The target is a GGDEF domain-containing protein from Alteromonas, and the sequence used here may represent just one of its domains. The binding site spans strands, helices and neighbouring loops, and includes both hydrophobic and charged side chains.

Target sequence: MKKALKSDSTSCVALLDVDNFKKINDRYGHLVGDEVLTTLTRTIQKRIRKSDKLCRYGGEEFLIYFSDTDQQSAKRILDELNASLPRRKLWSGTDQKFSVSFSSGLLDVNGETNLDTIIKACDDLLYKAKREGRARVAAFSF

The starting design, a helical minibinder of 74 residues: SIRRWRRIRLALLQAIFEHLLDRLAEERSPARRRAIIRELDRYQRAIYEADMKLNGRISPKSRRLWRRFRRLRR

A model of the two together, with the target as the first chain:
């Protein structure tokens, strides 16, 4: 039972990594890879709310902070994002259509302040998602 | 790697800081505003340390967040 105005609101953090990004660059060149990253960024920004925060912390690595969003809802958003990525789009500089997906580690952050623990756990979940077949969310609730 | 971990940590700190700025922008209670400002001050120091460890300078994103903080804290 949630008390009003207490810090009981649920937020989530997700770490995302574009699946097989090195293979995309190797096969189609870095300009196509850059277009993939731009398209992913735009797609995420259109789907998340203004109160959510997107940060690209690496070449193909992203962080999403879902404010006031429970884990189930955040997972649904991530799954929808994967489903909404272009399946048959011709990317600039290619004569072929190909699919793009990402893997995610997702963790709720209900008032926990130990950022190092959150980062470690979320990164382990991202690795698990990759090992279990990619194009998916691995999540854990404390 | 240590450098990748530092990038993730900075990104998360910045996201939380921006979230707190959104809360400050909408909060009307002087007491709750002061509490949010104390948290923003704490995260600002953590972000400064993270920026310096990662790149030896304040990142452009952190500078934008700090400018917004100055405007909101009046």
């Amino acid at each position: 039972m949630k008390k009003a105005l207490k810090s009981d609101s649920t937020s989530c953090v997700a770490l995302l990594d574009v699946d097989n990004f090195k293979k995309i660059n190797d096969r189609y060149g870095h300009l196509v890879g850059d277009e993939v990253l731009t398209t992913l960024t735009r797609t995420i920004q259109k789907r998340i709310r203004k109160s959510d925060k997107l940060c690209r912390y690496g070449g193909e690595e992203f962080l999403i902070y879902f404010s006031d969003t429970d884990q189930q809802s955040a997972k649904r958003i991530l799954d929808e994002l994967n489903a909404s990525l272009p399946r048959r789009k011709l990317w600039s500089g290619t004569d072929q259509k190909f699919s793009v997906s990402f893997s995610s580690g997702l963790l709720d952050v209900n008032g926990e302040t130990n950022l190092d623990t959150i980062i470690k756990a979320c990164d382990d979940l991202l690795y698990k998602a990759k090992r279990e077949g990619r194009a998916r969310v691995a999540a854990f609730s404390f | 790697s240590i450098r990748r971990w530092r990038r993730i940590r900075l990104a998360l700190l910045q996201a939380i800081f921006e979230h707190l700025l959104d809360r400050l922008a909408e909060e009307r209670s002087p007491a709750r505003r002061r509490a949010i400002i104390r948290e923003l001050d704490r995260y600002q120091r953590a972000i400064y340390e993270a920026d310096m460890k990662l790149n030896g300078r304040i990142s452009p994103k952190s500078r934008r967040l700090w400018r917004r903080f100055r405007r909101l804290r009046r």

All structures and binding outcomes described here come from computation, and none has been measured. Each step alters the baseline, meaning the best design so far, and is compared with it.

## Step 1: I8W+E18W+D22T

Binder Ile8 rests against target Leu15, Tyr57 and Ile119, while binder Glu18 and Asp22 form salt bridges with target Lys53. The variant comes out far behind in the prediction and is dropped. It has no reliable placement on the target, so crowding at position 8 and lost charge pairing are only possible explanations.

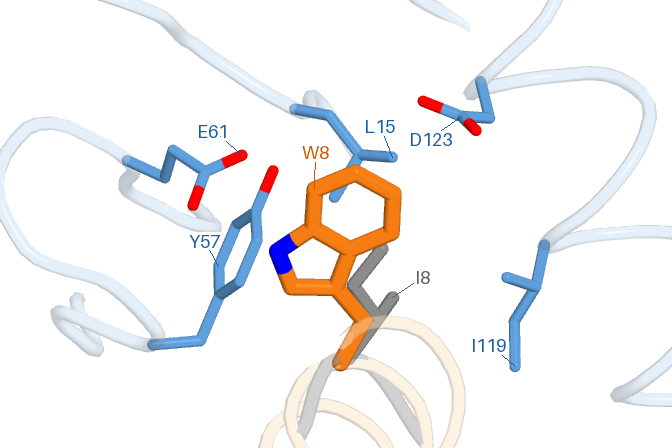
I8W overlaid on the earlier pose near target Leu15, Tyr57 and Ile119, with the old side chain gray, the new one orange and target residues blue. Each close-up shows one of several predicted models, with close polar atoms joined by dashes; some don't hold up in repeat predictions, and the text doesn't count them.

## Step 2: E18Q

Binder Glu18 lies against target Lys53 and pairs with its charge. Glutamine is predicted to impair binding severely, and the baseline stands. Gln18 only grazes the lysine, and the binder shifts. Since glutamine is similar in size but neutral, the negative charge is probably what matters here.

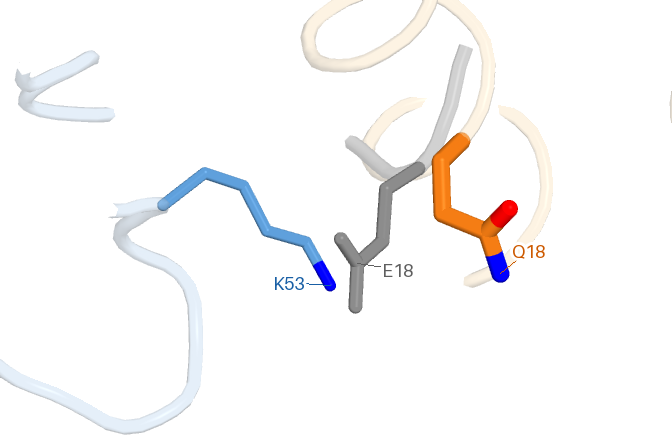
E18Q beside target Lys53.

## Step 3: I8W+L12Y+D22M

Binder Ile8 contacts target Leu15, Tyr57 and Ile119, binder Leu12 meets target Val13, Leu63, Leu115 and Ile119, and binder Asp22 pairs with target Lys53. Much weaker binding is predicted, and the changes are discarded. No dependable bound arrangement emerges. The aromatic rings may overfill the hydrophobic patch, although the lost acid could also contribute.

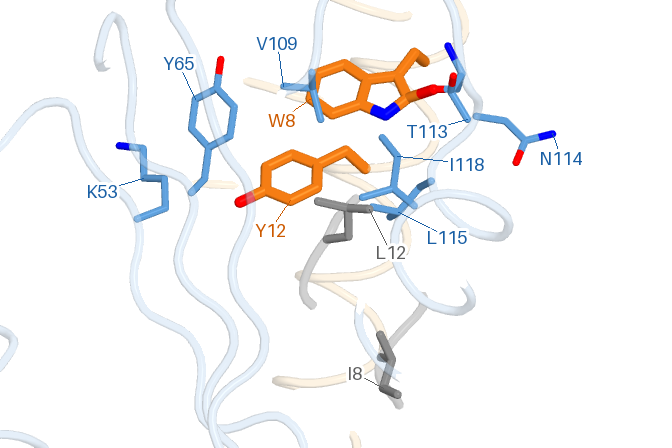
L12Y and I8W, with target residues including Tyr65, Leu115 and Ile118.

## Step 4: E18D+H19N+L40A

Binder Glu18 pairs with target Lys53, and binder His19 leans on target Tyr65 and Ser67. Leu40, in the binder's second helix, has no lasting target contact. Together the changes are predicted to improve binding, and all three enter the baseline.

Asp18 keeps the salt bridge with a shorter side chain. Asn19 stays against Tyr65 and adds hydrogen bonds to target Ser67 and the backbone of target Ser51. An amide can both donate and accept hydrogen bonds, which plausibly suits these loops, but the gain cannot be assigned to any one change.

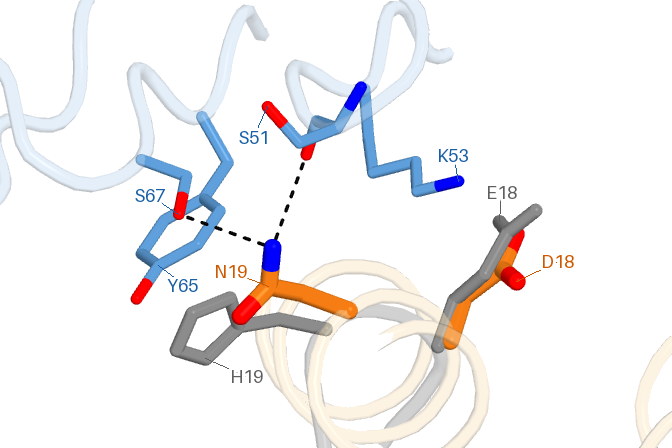
H19N and E18D with target Ser51, Lys53, Tyr65 and Ser67.

## Step 5: R9L

Binder Arg9 forms a salt bridge with target Asp116 and lies along target Ile119. Leucine is predicted to destabilize the complex greatly and is not kept. The binder's position becomes uncertain. Leucine offers hydrophobic surface but no charge, which suggests that the pairing with Asp116 is important.

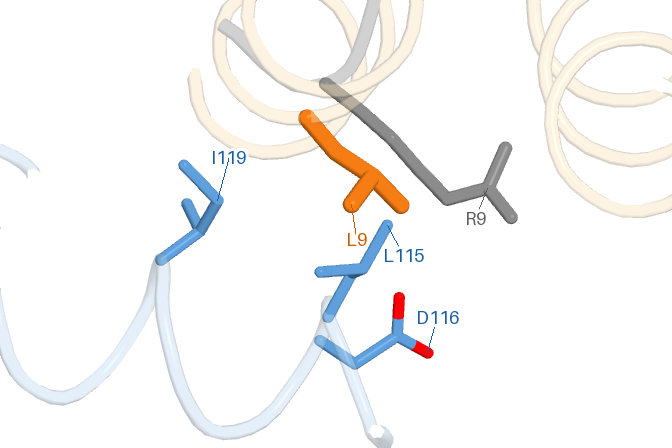
R9L with target Leu115, Asp116 and Ile119.

## Step 6: R4L+I8W+N19Y

Binder Arg4 bridges target Glu61 and Asp123, binder Ile8 sits in the hydrophobic patch, and binder Asn19 hydrogen-bonds to target Ser51 and Ser67. This combination is predicted to bind far more weakly, leaving the baseline unchanged. It cannot be placed with confidence. Lost polar contacts and added bulk are both plausible causes.

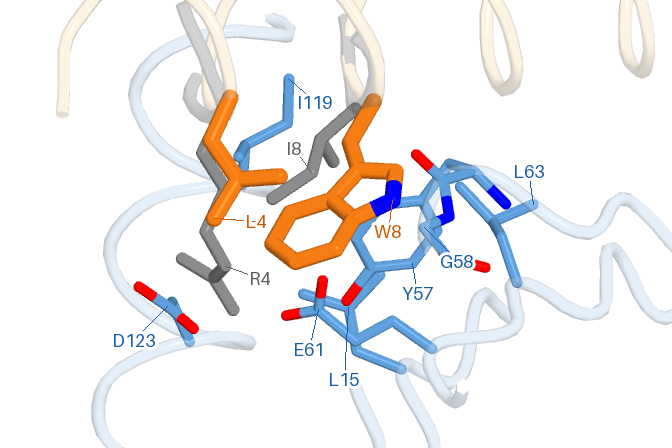
I8W and R4L overlaid on the earlier pose, near target Tyr57, Glu61, Ile119 and Asp123.

## Step 7: I8N+A15Q+R23Y

Binder Ile8 touches target Leu15, Tyr57 and Ile119, binder Ala15 touches target Lys53 and Tyr65, and binder Arg23 makes no consistent contact. The prediction puts the variant far behind, and it is set aside. Its binding geometry is unresolved. Burying polar amides at positions 8 and 15 may cost hydrogen bonds to water that the target cannot replace.

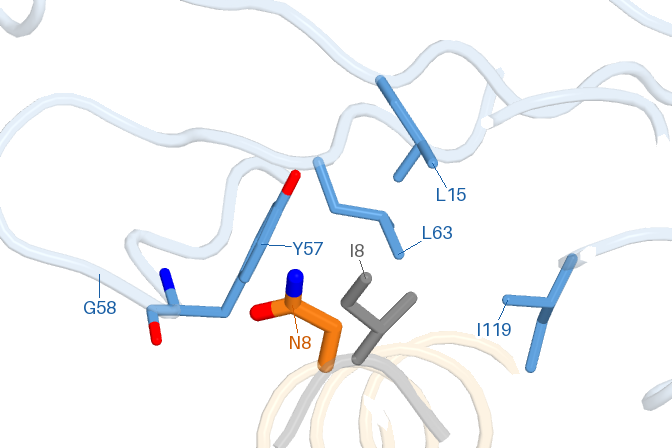
I8N overlaid on the earlier pose, near target Leu15, Tyr57, Leu63 and Ile119.

## Step 8: D41E

Asp41, in the binder's second helix, does not steadily engage the target. Predicted binding is essentially unchanged, and the baseline keeps aspartate. Glu41 also lacks a regular partner on the target, which probably explains why this conservative change matters so little.

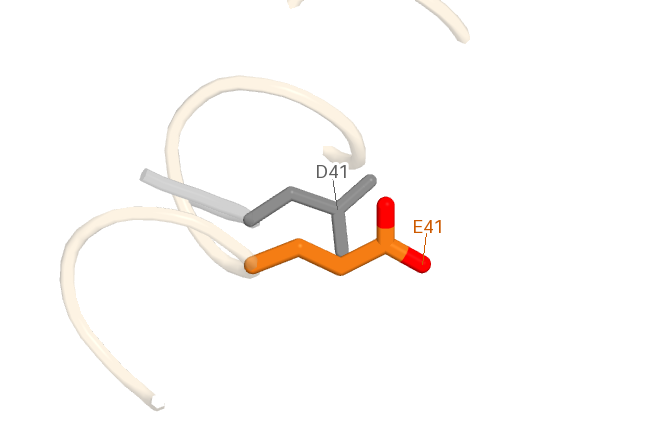
D41E, with no target residue close enough to draw.

## Step 9: A15L

Binder Ala15 sits against target Lys53 and Tyr65. Leucine comes out about level in the prediction, so alanine stays. The larger side chain keeps those neighbours and also reaches target Leu54, Cys55 and Leu63. There appears to be room for it, but the contacts do not explain why the extra packing brings no gain.

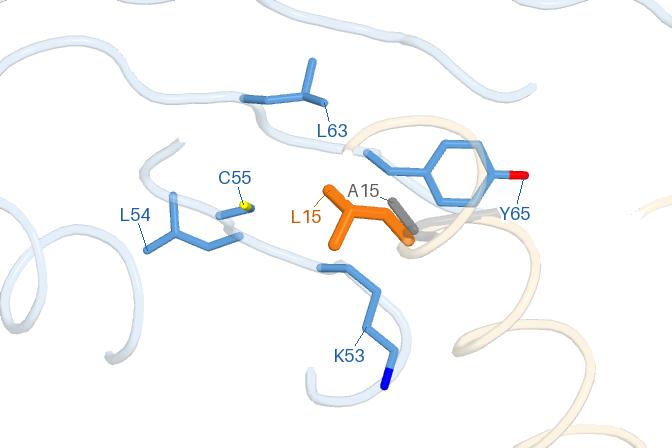
A15L among target Lys53, Leu54, Cys55, Leu63 and Tyr65.

## Step 10: L12K

In the current baseline, binder Leu12 nestles among target Val13, Leu63 and Ile119. Lysine is predicted to impair binding sharply and is rejected. The variant finds no well-defined position. A likely reason is the cost of burying a charge among hydrocarbon side chains that cannot compensate for it.

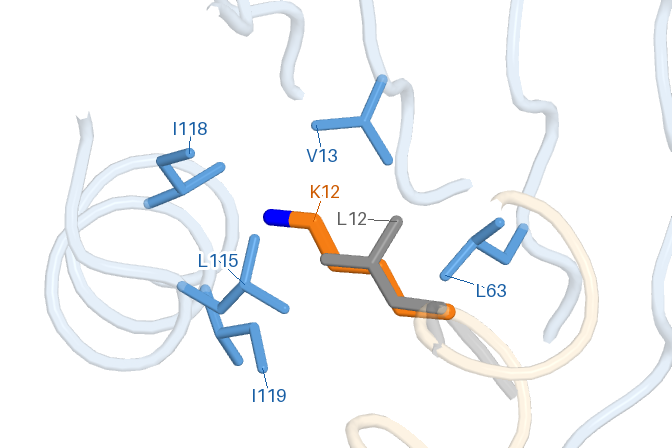
L12K overlaid on the earlier pose, near target Val13, Leu63 and Ile119.

## Step 11: A15I+D18Y+K61Y

Binder Ala15 contacts target Lys53 and Tyr65, and binder Asp18 pairs with that lysine. Lys61, in the binder's third helix, just brushes target Cys55. The set is predicted to destabilize the complex strongly and is not carried forward.

Ile15 keeps alanine's neighbours, Tyr18 touches Lys53 without a salt bridge, and Tyr61 has no stable contact. Elsewhere, binder Arg7 and Asn19 lose their hydrogen bonds to the target backbone at Tyr57 and Ser51, respectively, and binder Ile16 leaves target Tyr65. The missing charge at position 18 is a likely contributor, as in step 2, though the other changes may share responsibility.

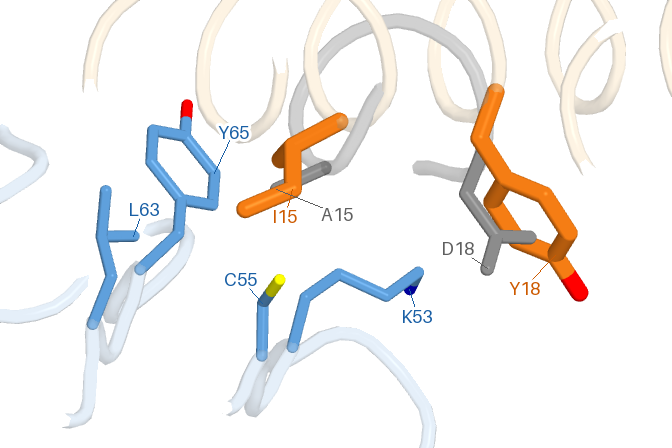
A15I and D18Y with target Lys53, Cys55, Leu63 and Tyr65.

## Step 12: W5M

Binder Trp5 lies across target Asp116, Ile119 and Lys120 in the baseline. With methionine the design is predicted to bind more tightly, and it becomes the new baseline. Met5 contacts only Ile119. A slim, flexible side chain may fit this hydrophobic spot without pressing a large ring against charged neighbours, although the contacts alone do not establish the reason.

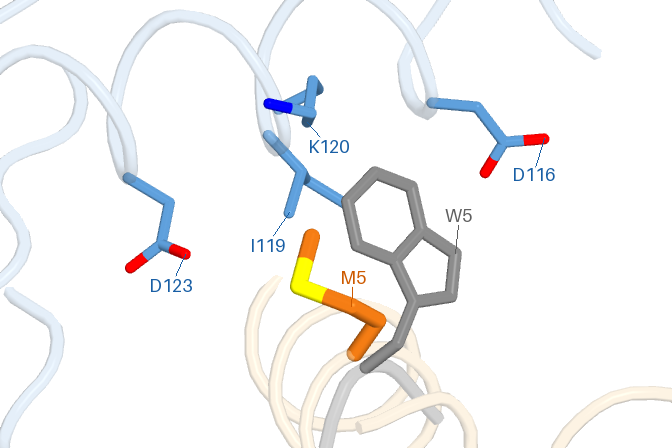
W5M with target Asp116, Ile119, Lys120 and Asp123.

## Step 13: R4K+D18R+N19G

Binder Arg4 pairs with target Glu61 and Asp123, binder Asp18 pairs with target Lys53, and binder Asn19 engages target Ser51, Tyr65 and Ser67. The variant falls far behind in the prediction, and the baseline holds.

The salt bridges at both charged positions disappear. Lys4 and Gly19 only skim the target, while Arg18 hydrogen-bonds to the backbone of target Lys50. The binder shifts, gaining contacts such as its Leu12 with target Leu115 but losing others, including its Ile8 with target Leu15. Charge reversal beside Lys53, lysine's shorter reach and glycine's poor helix propensity could each play a part.

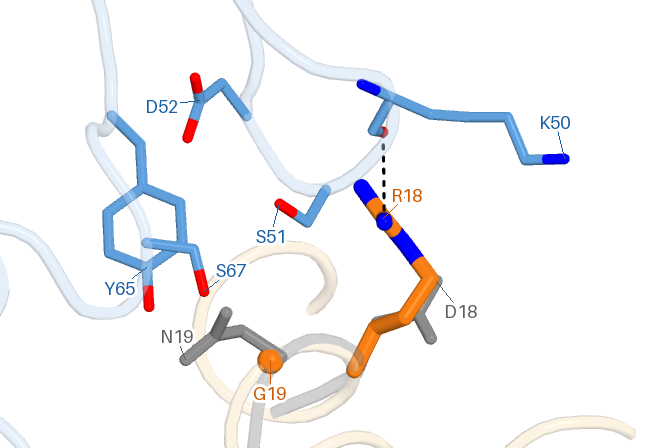
N19G and D18R, with the old binder overlaid on the new pose, near target Lys50, Ser51, Tyr65 and Ser67.

## Step 14: I8F

Binder Ile8 fits among target Leu15, Tyr57 and Ile119. Phenylalanine is predicted to weaken binding greatly, so isoleucine remains. The ring keeps these contacts and adds target Leu63 and Cys122, while binder Met5 reaches target Asp123 and binder Ala11 reaches target Tyr57. These added contacts do not account for the loss. One inference is that the site needs isoleucine's compact, nonpolar shape, consistent with the earlier variants containing I8W or I8N.

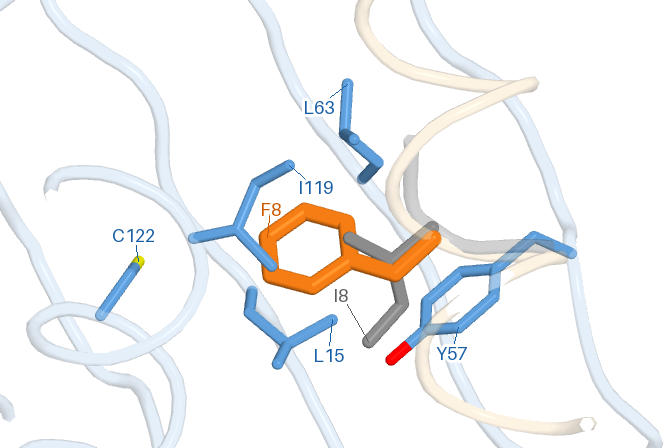
I8F among target Leu15, Tyr57, Leu63, Ile119 and Cys122.

## Step 15: L13I

Binder Leu13 rests on target Leu115. The change makes little difference to predicted binding and is not adopted. Ile13 makes only glancing contact with Leu115, suggesting that close packing here contributes little.

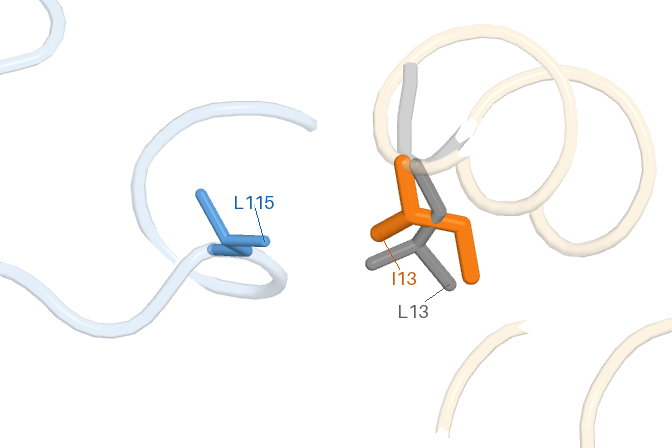
L13I beside target Leu115.

## Step 16: A15W+D41A+A46L

Binder Ala15 faces target Lys53 and Tyr65, whereas binder Asp41 and Ala46 have no persistent target contacts. The changes are predicted to impair binding heavily and are dropped. No trustworthy pose results. Tryptophan may exceed the space that accommodates leucine at position 15, but effects on the binder's second helix cannot be excluded.

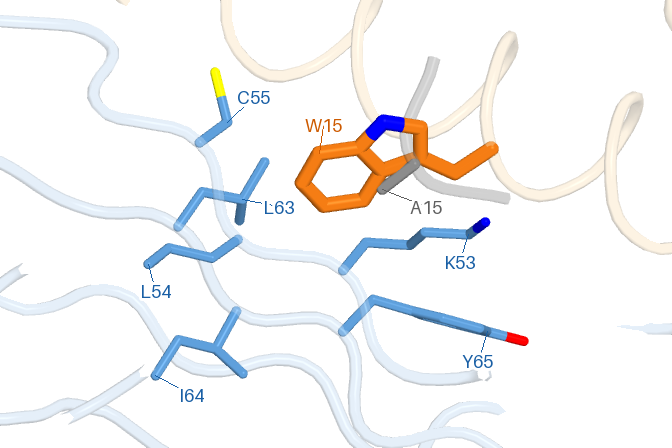
A15W with target residues including Lys53, Cys55, Leu63 and Tyr65.

## Step 17: L12R+Y43P+K61N

Binder Leu12 contacts target Val13, Leu63 and Ile119, while binder Tyr43 and Lys61 lightly touch target Leu115 and Cys55, respectively. The variant is predicted to bind much more weakly, and the baseline is retained. Its placement is unreliable. A buried charge at position 12 would echo step 10, and proline may also disrupt the second helix.

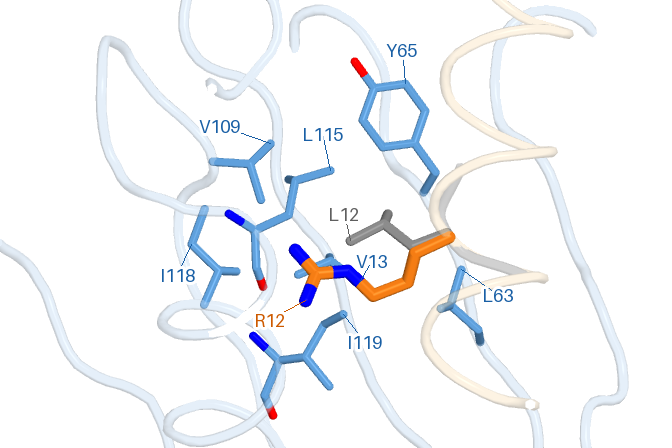
L12R overlaid on the earlier pose, near target Val13, Leu63, Leu115 and Ile119.

## Resulting design and site preferences

The best design overall carries W5M+E18D+H19N+L40A: SIRRMRRIRLALLQAIFDNLLDRLAEERSPARRRAIIREADRYQRAIYEADMKLNGRISPKSRRLWRRFRRLRR

It comes out far ahead of the starting design in the prediction, and its interface is modelled with confidence.

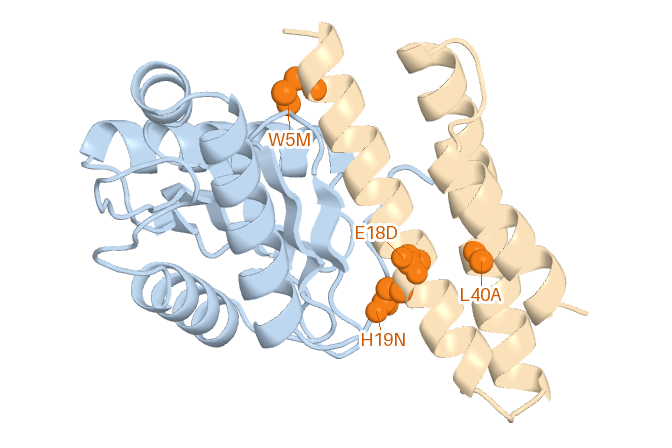
The whole final complex, with the target pale blue, the binder pale orange and side chains that differ from the start as orange spheres.

The predictions favor a binder whose first helix presents a hydrophobic stripe flanked by complementary charges. At the centre, binder Ile8 and Leu12 supply medium-sized aliphatic side chains for target Val13, Leu15, Tyr57, Leu63 and Ile119. Binder Ala11, Leu13, Ala15 and Ile16 extend the stripe, with isoleucine tolerated at position 13 and leucine at 15. Methionine is preferred to tryptophan at position 5.

Around this core, the favored design pairs binder Arg4 with target Glu61 and Asp123, binder Arg9 with target Asp116, and acids at binder positions 18 and 22 with target Lys53. Single changes support the charges at 9 and 18, whereas those at 4 and 22 are tested only in combinations. Binder Arg7 and Asn19 add hydrogen bonds to the target's loops.

The predictions argue against an aromatic ring at position 8, a positive charge at 12, and loss of the charge at 9 or 18. Less directly, they disfavor a polar residue at 8 and very bulky ones at 12 or 15. On this surface, matching shape and charge appears to matter more than touching additional residues.